Nanobody variants against Mini-ribonuclease 3

The target is Mini-ribonuclease 3 from Erysipelotrichales: MRPELINASVLAYLGDSIFEVLVRDYLVKESGFVKPNDLQREAVKYVSASSHAAFMHDMLDEEFFSADEVGTYKRGRNTKGSKNESLDHMHSTGFEAVIGTLYLEENFDRIKVIFERYKQYINNK

The starting nanobody, numbered sequentially along its chain: EVQLVESGGGLVQPGGSLRLSCAASGRTYIILSLAWYRQAPGKGRELVAGINFLGDTEYADSVKGRFTISRDNAKNTLYLQMNSLRPEDTAVYYCVAGMLKSGVTISVGEEDMDYWGQGTLVTVSS

Computed backbone of the complex, before any changes:
């Protein structure tokens, strides 16, 4: 499948699902929380639009992403949303488009690298 | 739709080795987890080994140290290297896949497996 030919909002739709799977798997295995409400509350720290946006801002400054990944991020960030869409949601859509693109490319090693860096980022705050 | 085709089964002597292969085709991008299950005559299905798209693996206690699951993403192929085979390993071996869907999980439990191959027979006998 050729992600460059797919609408960026569709890439973000896929990436949202994949990233939530990663977060949920991590929290069930590693967090120590056992009650569903506690797991759900903790997951919000990882999947919120504000967390995605903060991560993207800092990682772009560190040049963590490749040129292709930055291009995909911009496609997702620039998708048309509601007229009241927050900047955090725009950036989150960009991040999710990167994840969705890497997933369709079967570049699971890169997704794992991004997620490890993301966990470090959230946990050092 | 995903199609799974197993190969590599056969007759082998105790202590021998076999390598099972599973070719996946169709909408393979929806696959989050892959596994080998087996069913001996008159018994239920049991997990042998599983691998998720992150590369995390799980093994039945009875096969740890003897079997190795791996995948080749470029070929959409799952492998099971079976060493030090025993008569109790005799079974039909199934390649199975869990897919991206609502309420997504990357567990390799039987209830999370959406596609099953037709199976390949492994017989370990003198």
């Amino acid at each position: 499948m050729r992600p460059e030919l797919i609408n960026a909002s569709v890439l973000a739709y896929l990436g949202d699902s994949i990233f939530e799977v990663l977060v949920r798997d991590y929290l069930v295995k590693e967090s120590g929380f056992v009650k569903p409400n506690d797991l759900q509350r903790e997951a919000v720290k990882y999947v919120s639009a504000s967390s995605h946006a903060a991560f993207m801002h800092d990682m772009l400054d560190e040049e963590f992403f490749s040129a292709d990944e930055v291009g995909t991020y911009k496609r997702g960030r620039n998708t048309k949303g509601s007229k009241n869409e927050s900047l955090d949601h725009m950036h989150s859509t960009g991040f999710e488009a990167v994840i969705g693109t890497l997933y369709l490319e079967e570049n699971f090693d890169r997704i794992k690298v991004i997620f490890e860096r993301y966990k470090q980022y959230i946990n050092n705050k | 739709e995903v199609q799974l085709v197993e190969s590599g089964g056969g007759l082998v002597q105790p202590g021998g080795s076999l390598r099972l292969s599973c070719a996946a085709s169709g909408r393979t991008y929806i696959i989050l987890s892959l596994a080998w299950y087996r069913q001996a005559p008159g018994k239920g299905r049991e997990l042998v080994a599983g691998i998720n798209f992150l590369g995390d693996t799980e093994y039945a206690d009875s096969v740890k140290g003897r079997f190795t699951i791996s995948r080749d993403n470029a070929k959409n192929t799952l492998y099971l290297q079976m060493n030090s085979l025993r008569p109790e390993d005799t079974a039909v071996y199934y390649c199975v896949a869990g897919m991206l869907k609502s309420g997504v999980t990357i567990s390799v439990g039987e209830e999370d497996m959406d596609y099953w191959g037709q199976g390949t027979l492994v017989t370990v006998s003198s």

Every structure described here, and every gain, loss or neutral effect, is computed rather than measured.

Does I106L leave the predicted affinity of the starting binder intact?

Prediction: No, affinity actually increases, and by a lot. In CDR3, Ile106 rests against the target's helical residues Val21 and Asp25. Leucine keeps both contacts and adds a backbone hydrogen bond with Asp25. Moving the side chain's branch away from the backbone may let the loop settle closer to the helix. This design becomes the reference, the best so far, on which further mutations are made and judged.

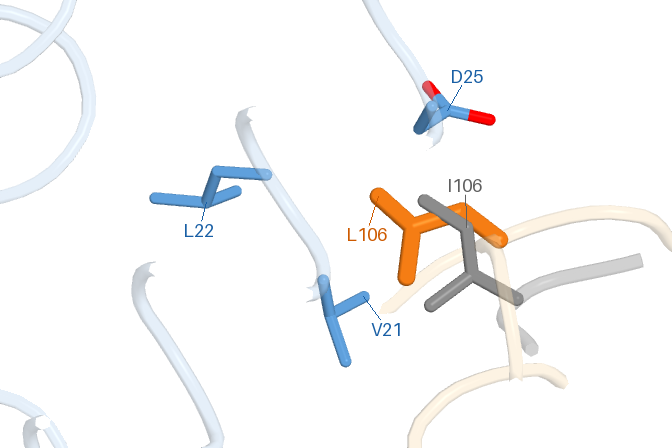
I106L beside target Val21, Leu22 and Asp25, with the old side chain gray, the new one orange and target residues blue. Here and below, any dashes link polar atoms that lie close in one sampled model; only those that persist from model to model count as bonds in the text.

Does L32D push the binder's modelled affinity up or down?

Prediction: Down, sharply. Leu32 in CDR1 lies against the target's Val21 and Tyr103, and with aspartate there the binder cannot be placed reliably. Burying a charge against these largely nonpolar side chains is probably costly. The reference keeps Leu32.

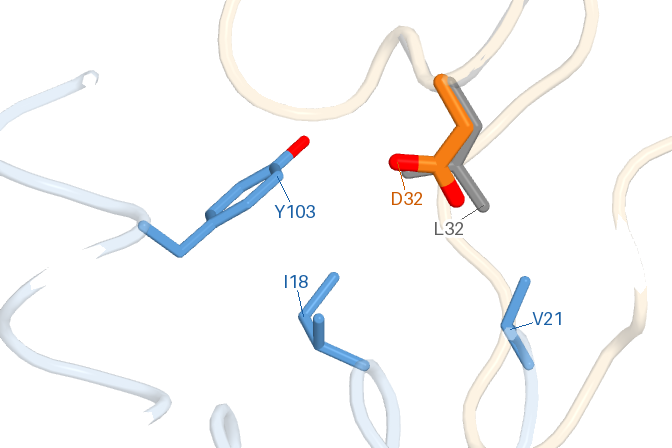
L32D laid onto the reference pose, with target Ile18, Val21 and Tyr103.

Is V104I expected to weaken or strengthen binding to the target?

Prediction: It weakens binding. Val104 in CDR3 only grazes the target's Val21 and Arg24, and isoleucine does the same, so the contacts do not explain the loss. The mutation is dropped.

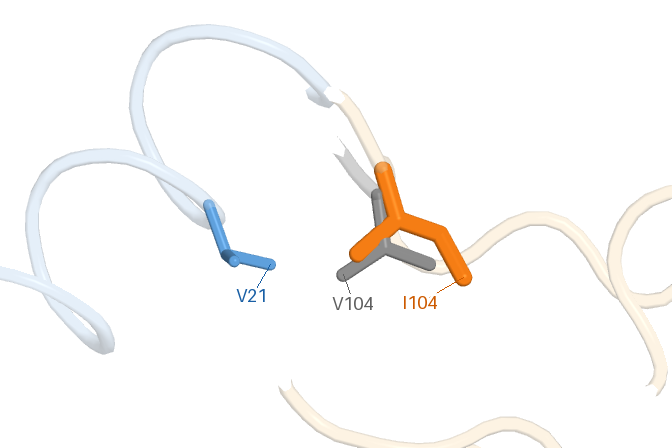
V104I beside target Val21.

Is G103K an upgrade over the reference for predicted binding?

Prediction: No, it is a large downgrade. Gly103 in CDR3 makes only faint contact with the target's Arg24, as does lysine. Placing a positive charge near arginine may cause repulsion with no new packing to offset it. The reference stands.

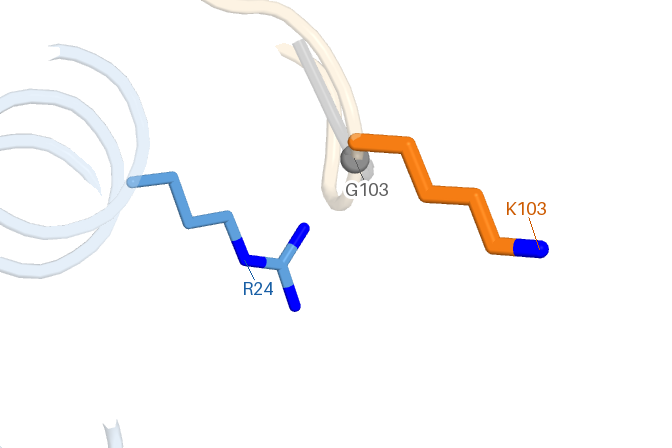
G103K beside target Arg24.

Is F53L worth making in the binder?

Prediction: Probably not; binding is expected to fall steeply. Phe53 in CDR2 nestles against the target's Leu22, Tyr103 and Phe108, whereas the leucine design has no dependable pose. Leucine is hydrophobic too, but it probably cannot fill this partly aromatic patch as a flat ring does. Phe53 stays.

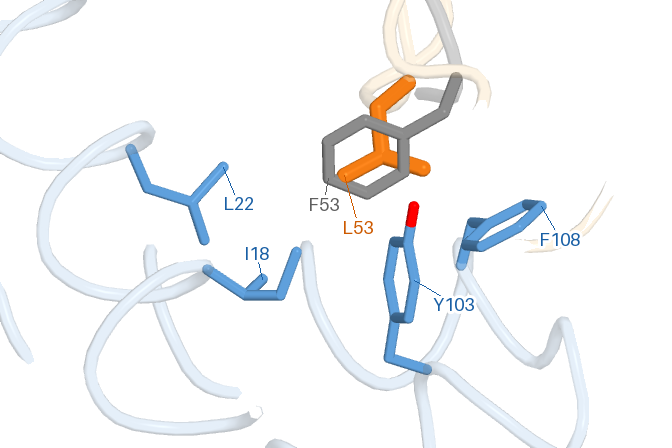
F53L among target Ile18, Leu22, Tyr103 and Phe108.

What happens to computed affinity when I30L is introduced into the binder?

Prediction: Affinity rises. Ile30 in CDR1 has no lasting contact with the target, while leucine brushes the target's Tyr103. So light a touch may not account for the whole gain, and leucine could also suit the shape of the loop better. The reference now carries I30L/I106L.

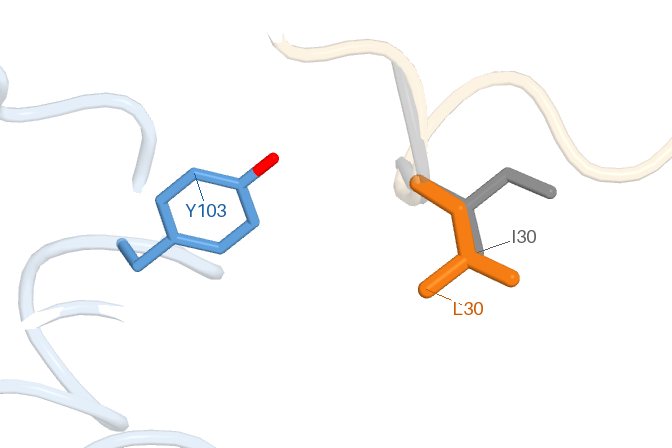
I30L beside target Tyr103.

Does F53Y preserve the binder's predicted affinity?

Prediction: No, affinity drops a long way. Tyrosine adds only a hydroxyl to the ring that meets the target's Leu22, Tyr103 and Phe108, yet the binder's placement becomes uncertain. The patch may lack room or a hydrogen-bond partner for that polar tip, so an aromatic ring alone seems insufficient. The reference is unchanged.

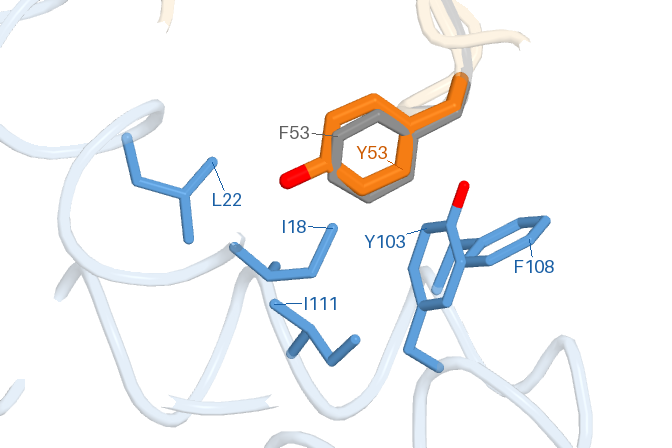
F53Y laid onto the reference pose, with target Ile18, Leu22, Tyr103, Phe108 and Ile111.

Would you expect G103L to move affinity up or down?

Prediction: Down. Leucine keeps glycine's glancing contact with the target's Arg24 and adds another with Val21, but packs firmly against neither. A greasy side chain left mostly unburied may cost more than it returns. The reference keeps Gly103.

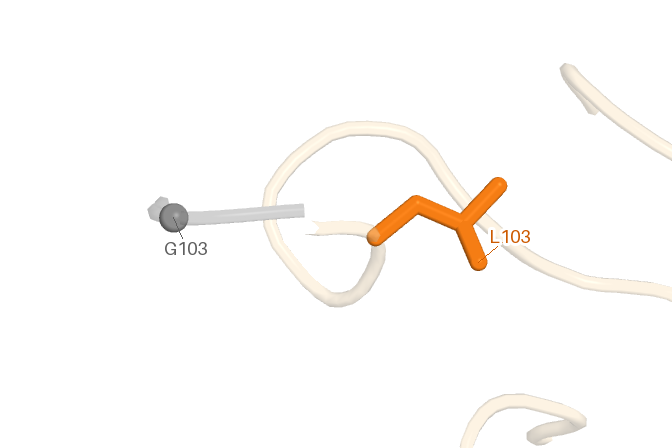
G103L, with the reference binder laid onto the new pose and no target residue near enough to draw.

Does V104's neighbouring loop, CDR2, give weaker or stronger modelled binding with F53I?

Prediction: Much weaker. Isoleucine still meets the target's Tyr103 and Phe108 but loses Leu22. Elsewhere, binder Tyr29 gains packing with target Leu104, and the binder's framework residue Asn73 with target Phe108, without making up the loss. Taken with F53L and F53Y, this suggests that the patch favors both the reach of phenylalanine and its nonpolar edge. Phe53 is retained.

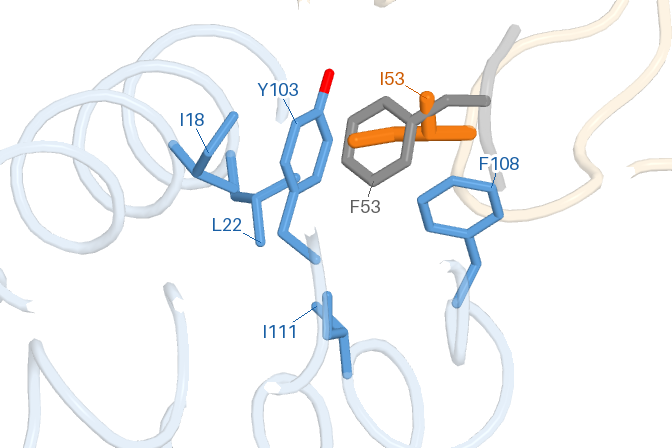
F53I among target Ile18, Leu22, Tyr103, Phe108 and Ile111.

Is V104G a step up from the reference in computed binding?

Prediction: Yes, it is an upgrade. Valine's marginal contacts with the target's Val21 and Arg24 give way to a backbone hydrogen bond with Arg24. Glycine may let CDR3 bend in a way that branched side chains resist, which also fits the loss with isoleucine. The reference becomes I30L/V104G/I106L.

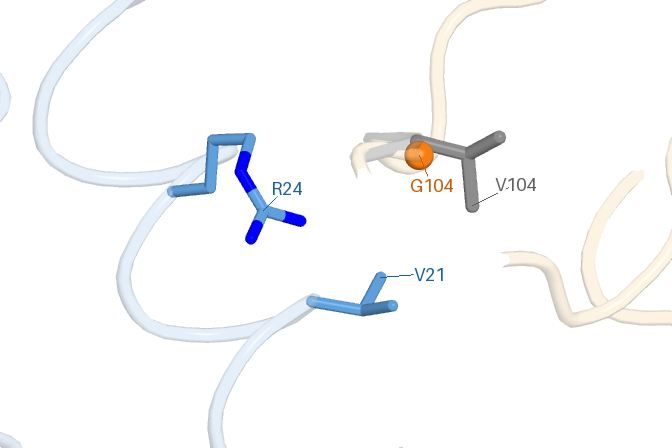
V104G beside target Val21 and Arg24.

Would T105G be a worthwhile mutation for the binder?

Prediction: Probably not; binding is predicted to fall. Thr105 in CDR3 sits against the target's Arg24 and Asp25, while glycine merely skims Val21. The binder's neighboring Leu106 also loses its backbone hydrogen bond with Asp25. Threonine seems both to supply contact and to steady the loop, and it stays in the reference.

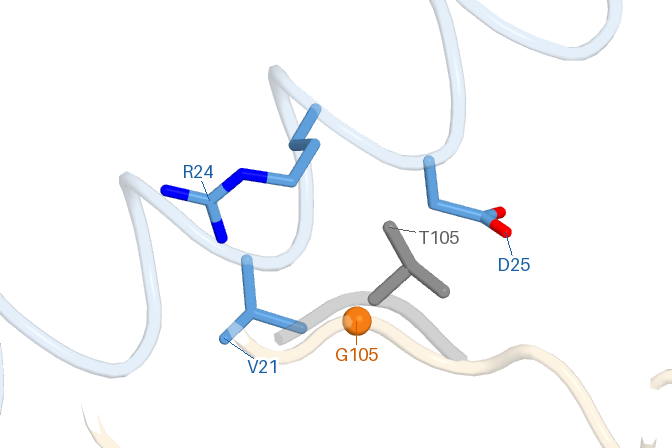
T105G beside target Val21, Arg24 and Asp25.

How does predicted affinity respond when Y29V is introduced?

Prediction: Affinity falls heavily. Tyr29 in CDR1 leans on the target's Met1 and forms a backbone hydrogen bond with its Tyr103. Valine holds no persistent contact, the binder shifts, and its Gly104 loses the hydrogen bond with target Arg24. Tyrosine may therefore help to position the whole binder. The mutation is not kept.

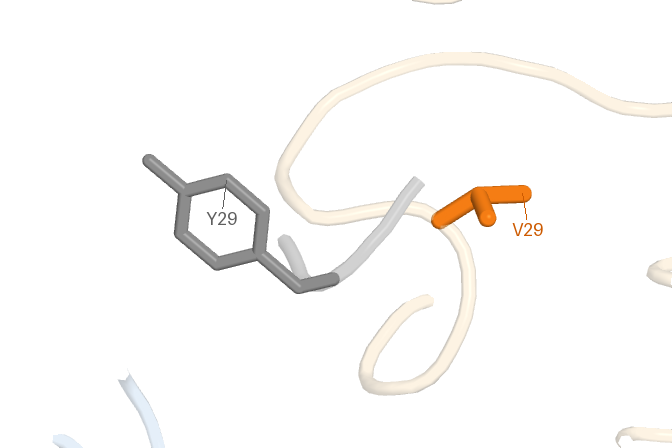
Y29V, with the reference binder laid onto the new pose and no target residue close enough to show.

Does L54A leave the binder's computed affinity intact?

Prediction: No, affinity drops greatly. Leu54 in CDR2 only lightly touches the target's Leu22, Phe108 and Lys112, yet the alanine design yields no trustworthy pose. These light contacts do not explain so large a loss, though leucine might support the adjacent Phe53. The reference keeps Leu54.

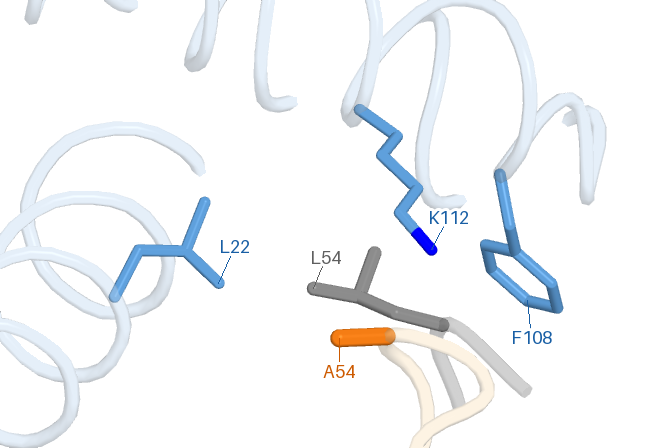
L54A laid onto the reference pose, with target Leu22, Phe108 and Lys112.

In your view, does G103Q push predicted affinity up or down?

Prediction: Neither direction, it seems. Glutamine, like glycine, just reaches the target's Arg24. Its tolerance suggests that a side chain can fit here, and that lysine's charge and leucine's branched, nonpolar character matter more than their size. With no gain, the reference retains Gly103.

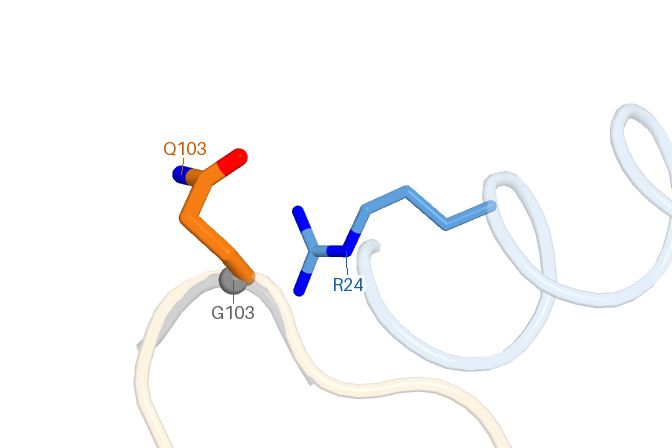
G103Q beside target Arg24.

Does L106I weaken or strengthen modelled binding in the current reference?

Prediction: It weakens binding. The restored isoleucine still lies against the target's Val21 and Asp25, but the backbone hydrogen bond with Asp25 disappears, and binder Thr105 no longer packs against that residue. The preference for leucine thus persists alongside I30L/V104G, and Leu106 stays.

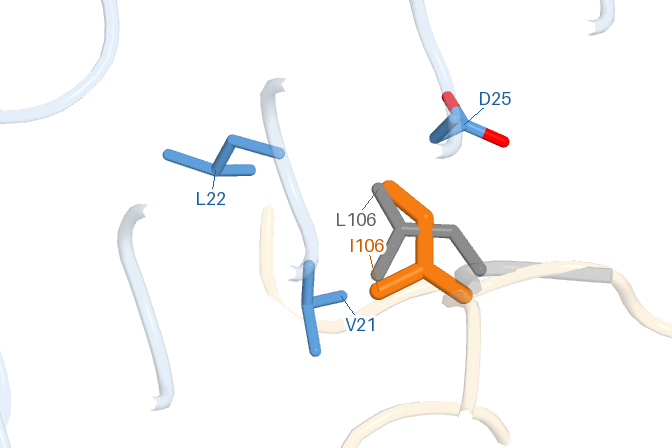
L106I beside target Val21, Leu22 and Asp25.

Is Y29M an upgrade over the reference for expected binding?

Prediction: No, it is a major downgrade. Methionine loses tyrosine's contacts with the target's Met1 and Tyr103. Binder Leu30 picks up a backbone hydrogen bond with Tyr103 and packs against the target's Tyr103 and Glu106. However, binder Leu32 loses its packing with target Val21 and Tyr103, and binder Phe53 with target Leu22. As with valine, the disturbance spreads beyond position 29, supporting an anchoring role for tyrosine. The reference stands.

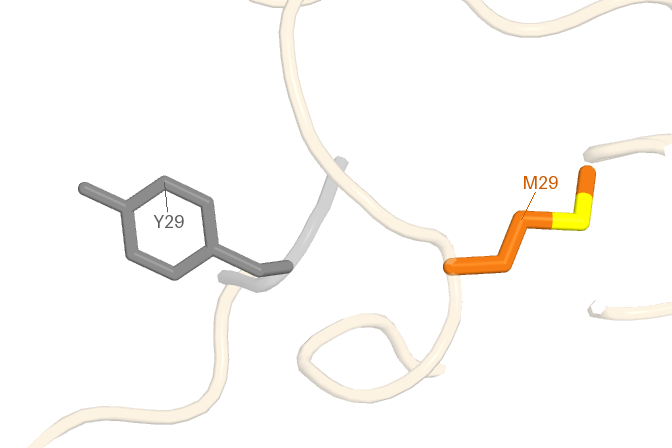
Y29M, with the reference binder laid onto the new pose and no target residue within drawing range.

Is I31W worth adding to the binder?

Prediction: Probably not; a large fall in binding is expected. Ile31 in CDR1 has only slight contact with the target's Tyr103, and with tryptophan no reliable arrangement of the complex emerges. The bulky double ring may crowd the target or distort CDR1. Ile31 is kept.

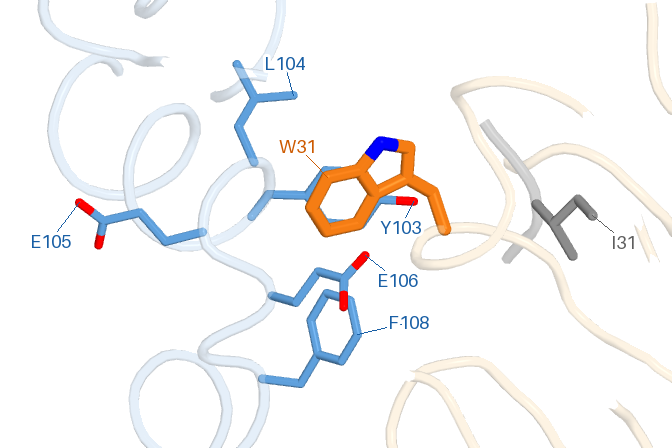
I31W laid onto the reference pose, with target Tyr103, Leu104, Glu105, Glu106 and Phe108.

The best design overall is I30L/V104G/I106L, which has a confidently modelled interface and is predicted to bind far better than the starting nanobody. Its sequence is: EVQLVESGGGLVQPGGSLRLSCAASGRTYLILSLAWYRQAPGKGRELVAGINFLGDTEYADSVKGRFTISRDNAKNTLYLQMNSLRPEDTAVYYCVAGMLKSGGTLSVGEEDMDYWGQGTLVTVSS

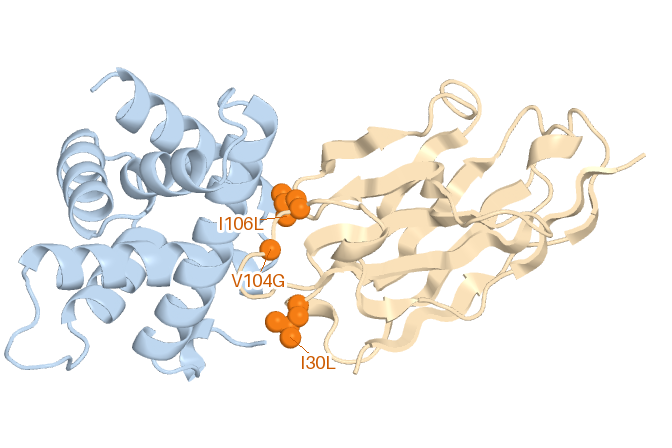
The final complex, with the target pale blue, the binder pale orange and I30L/V104G/I106L marked as orange spheres.

The predictions favor a binder that covers the target's Val21, Leu22, Tyr103 and Phe108 with well-fitted nonpolar side chains: leucine at binder position 32 and phenylalanine at 53. They also favor tyrosine at 29, which meets the target's Met1 and makes a backbone hydrogen bond with Tyr103. Leucine is preferred over the alternatives tried at binder positions 30 and 54, despite its light contacts there.

In CDR3, the predictions favor Gly104, Thr105 and Leu106 against the target's Val21, Arg24 and Asp25. Threonine and leucine provide the packing, while glycine and leucine take part in backbone hydrogen bonds. In the final model, binder Leu100 also rests on target Ser17 and Ile18, and binder Asp56 forms a salt bridge with target Lys112, though no design tests either position.

The binder changes to avoid, on these predictions, are aspartate at 32, leucine, isoleucine or tyrosine at 53, valine or methionine at 29, tryptophan at 31 and alanine at 54. In CDR3 they are lysine or leucine at 103, glycine at 105, and side chains that branch next to the backbone at 104 and 106.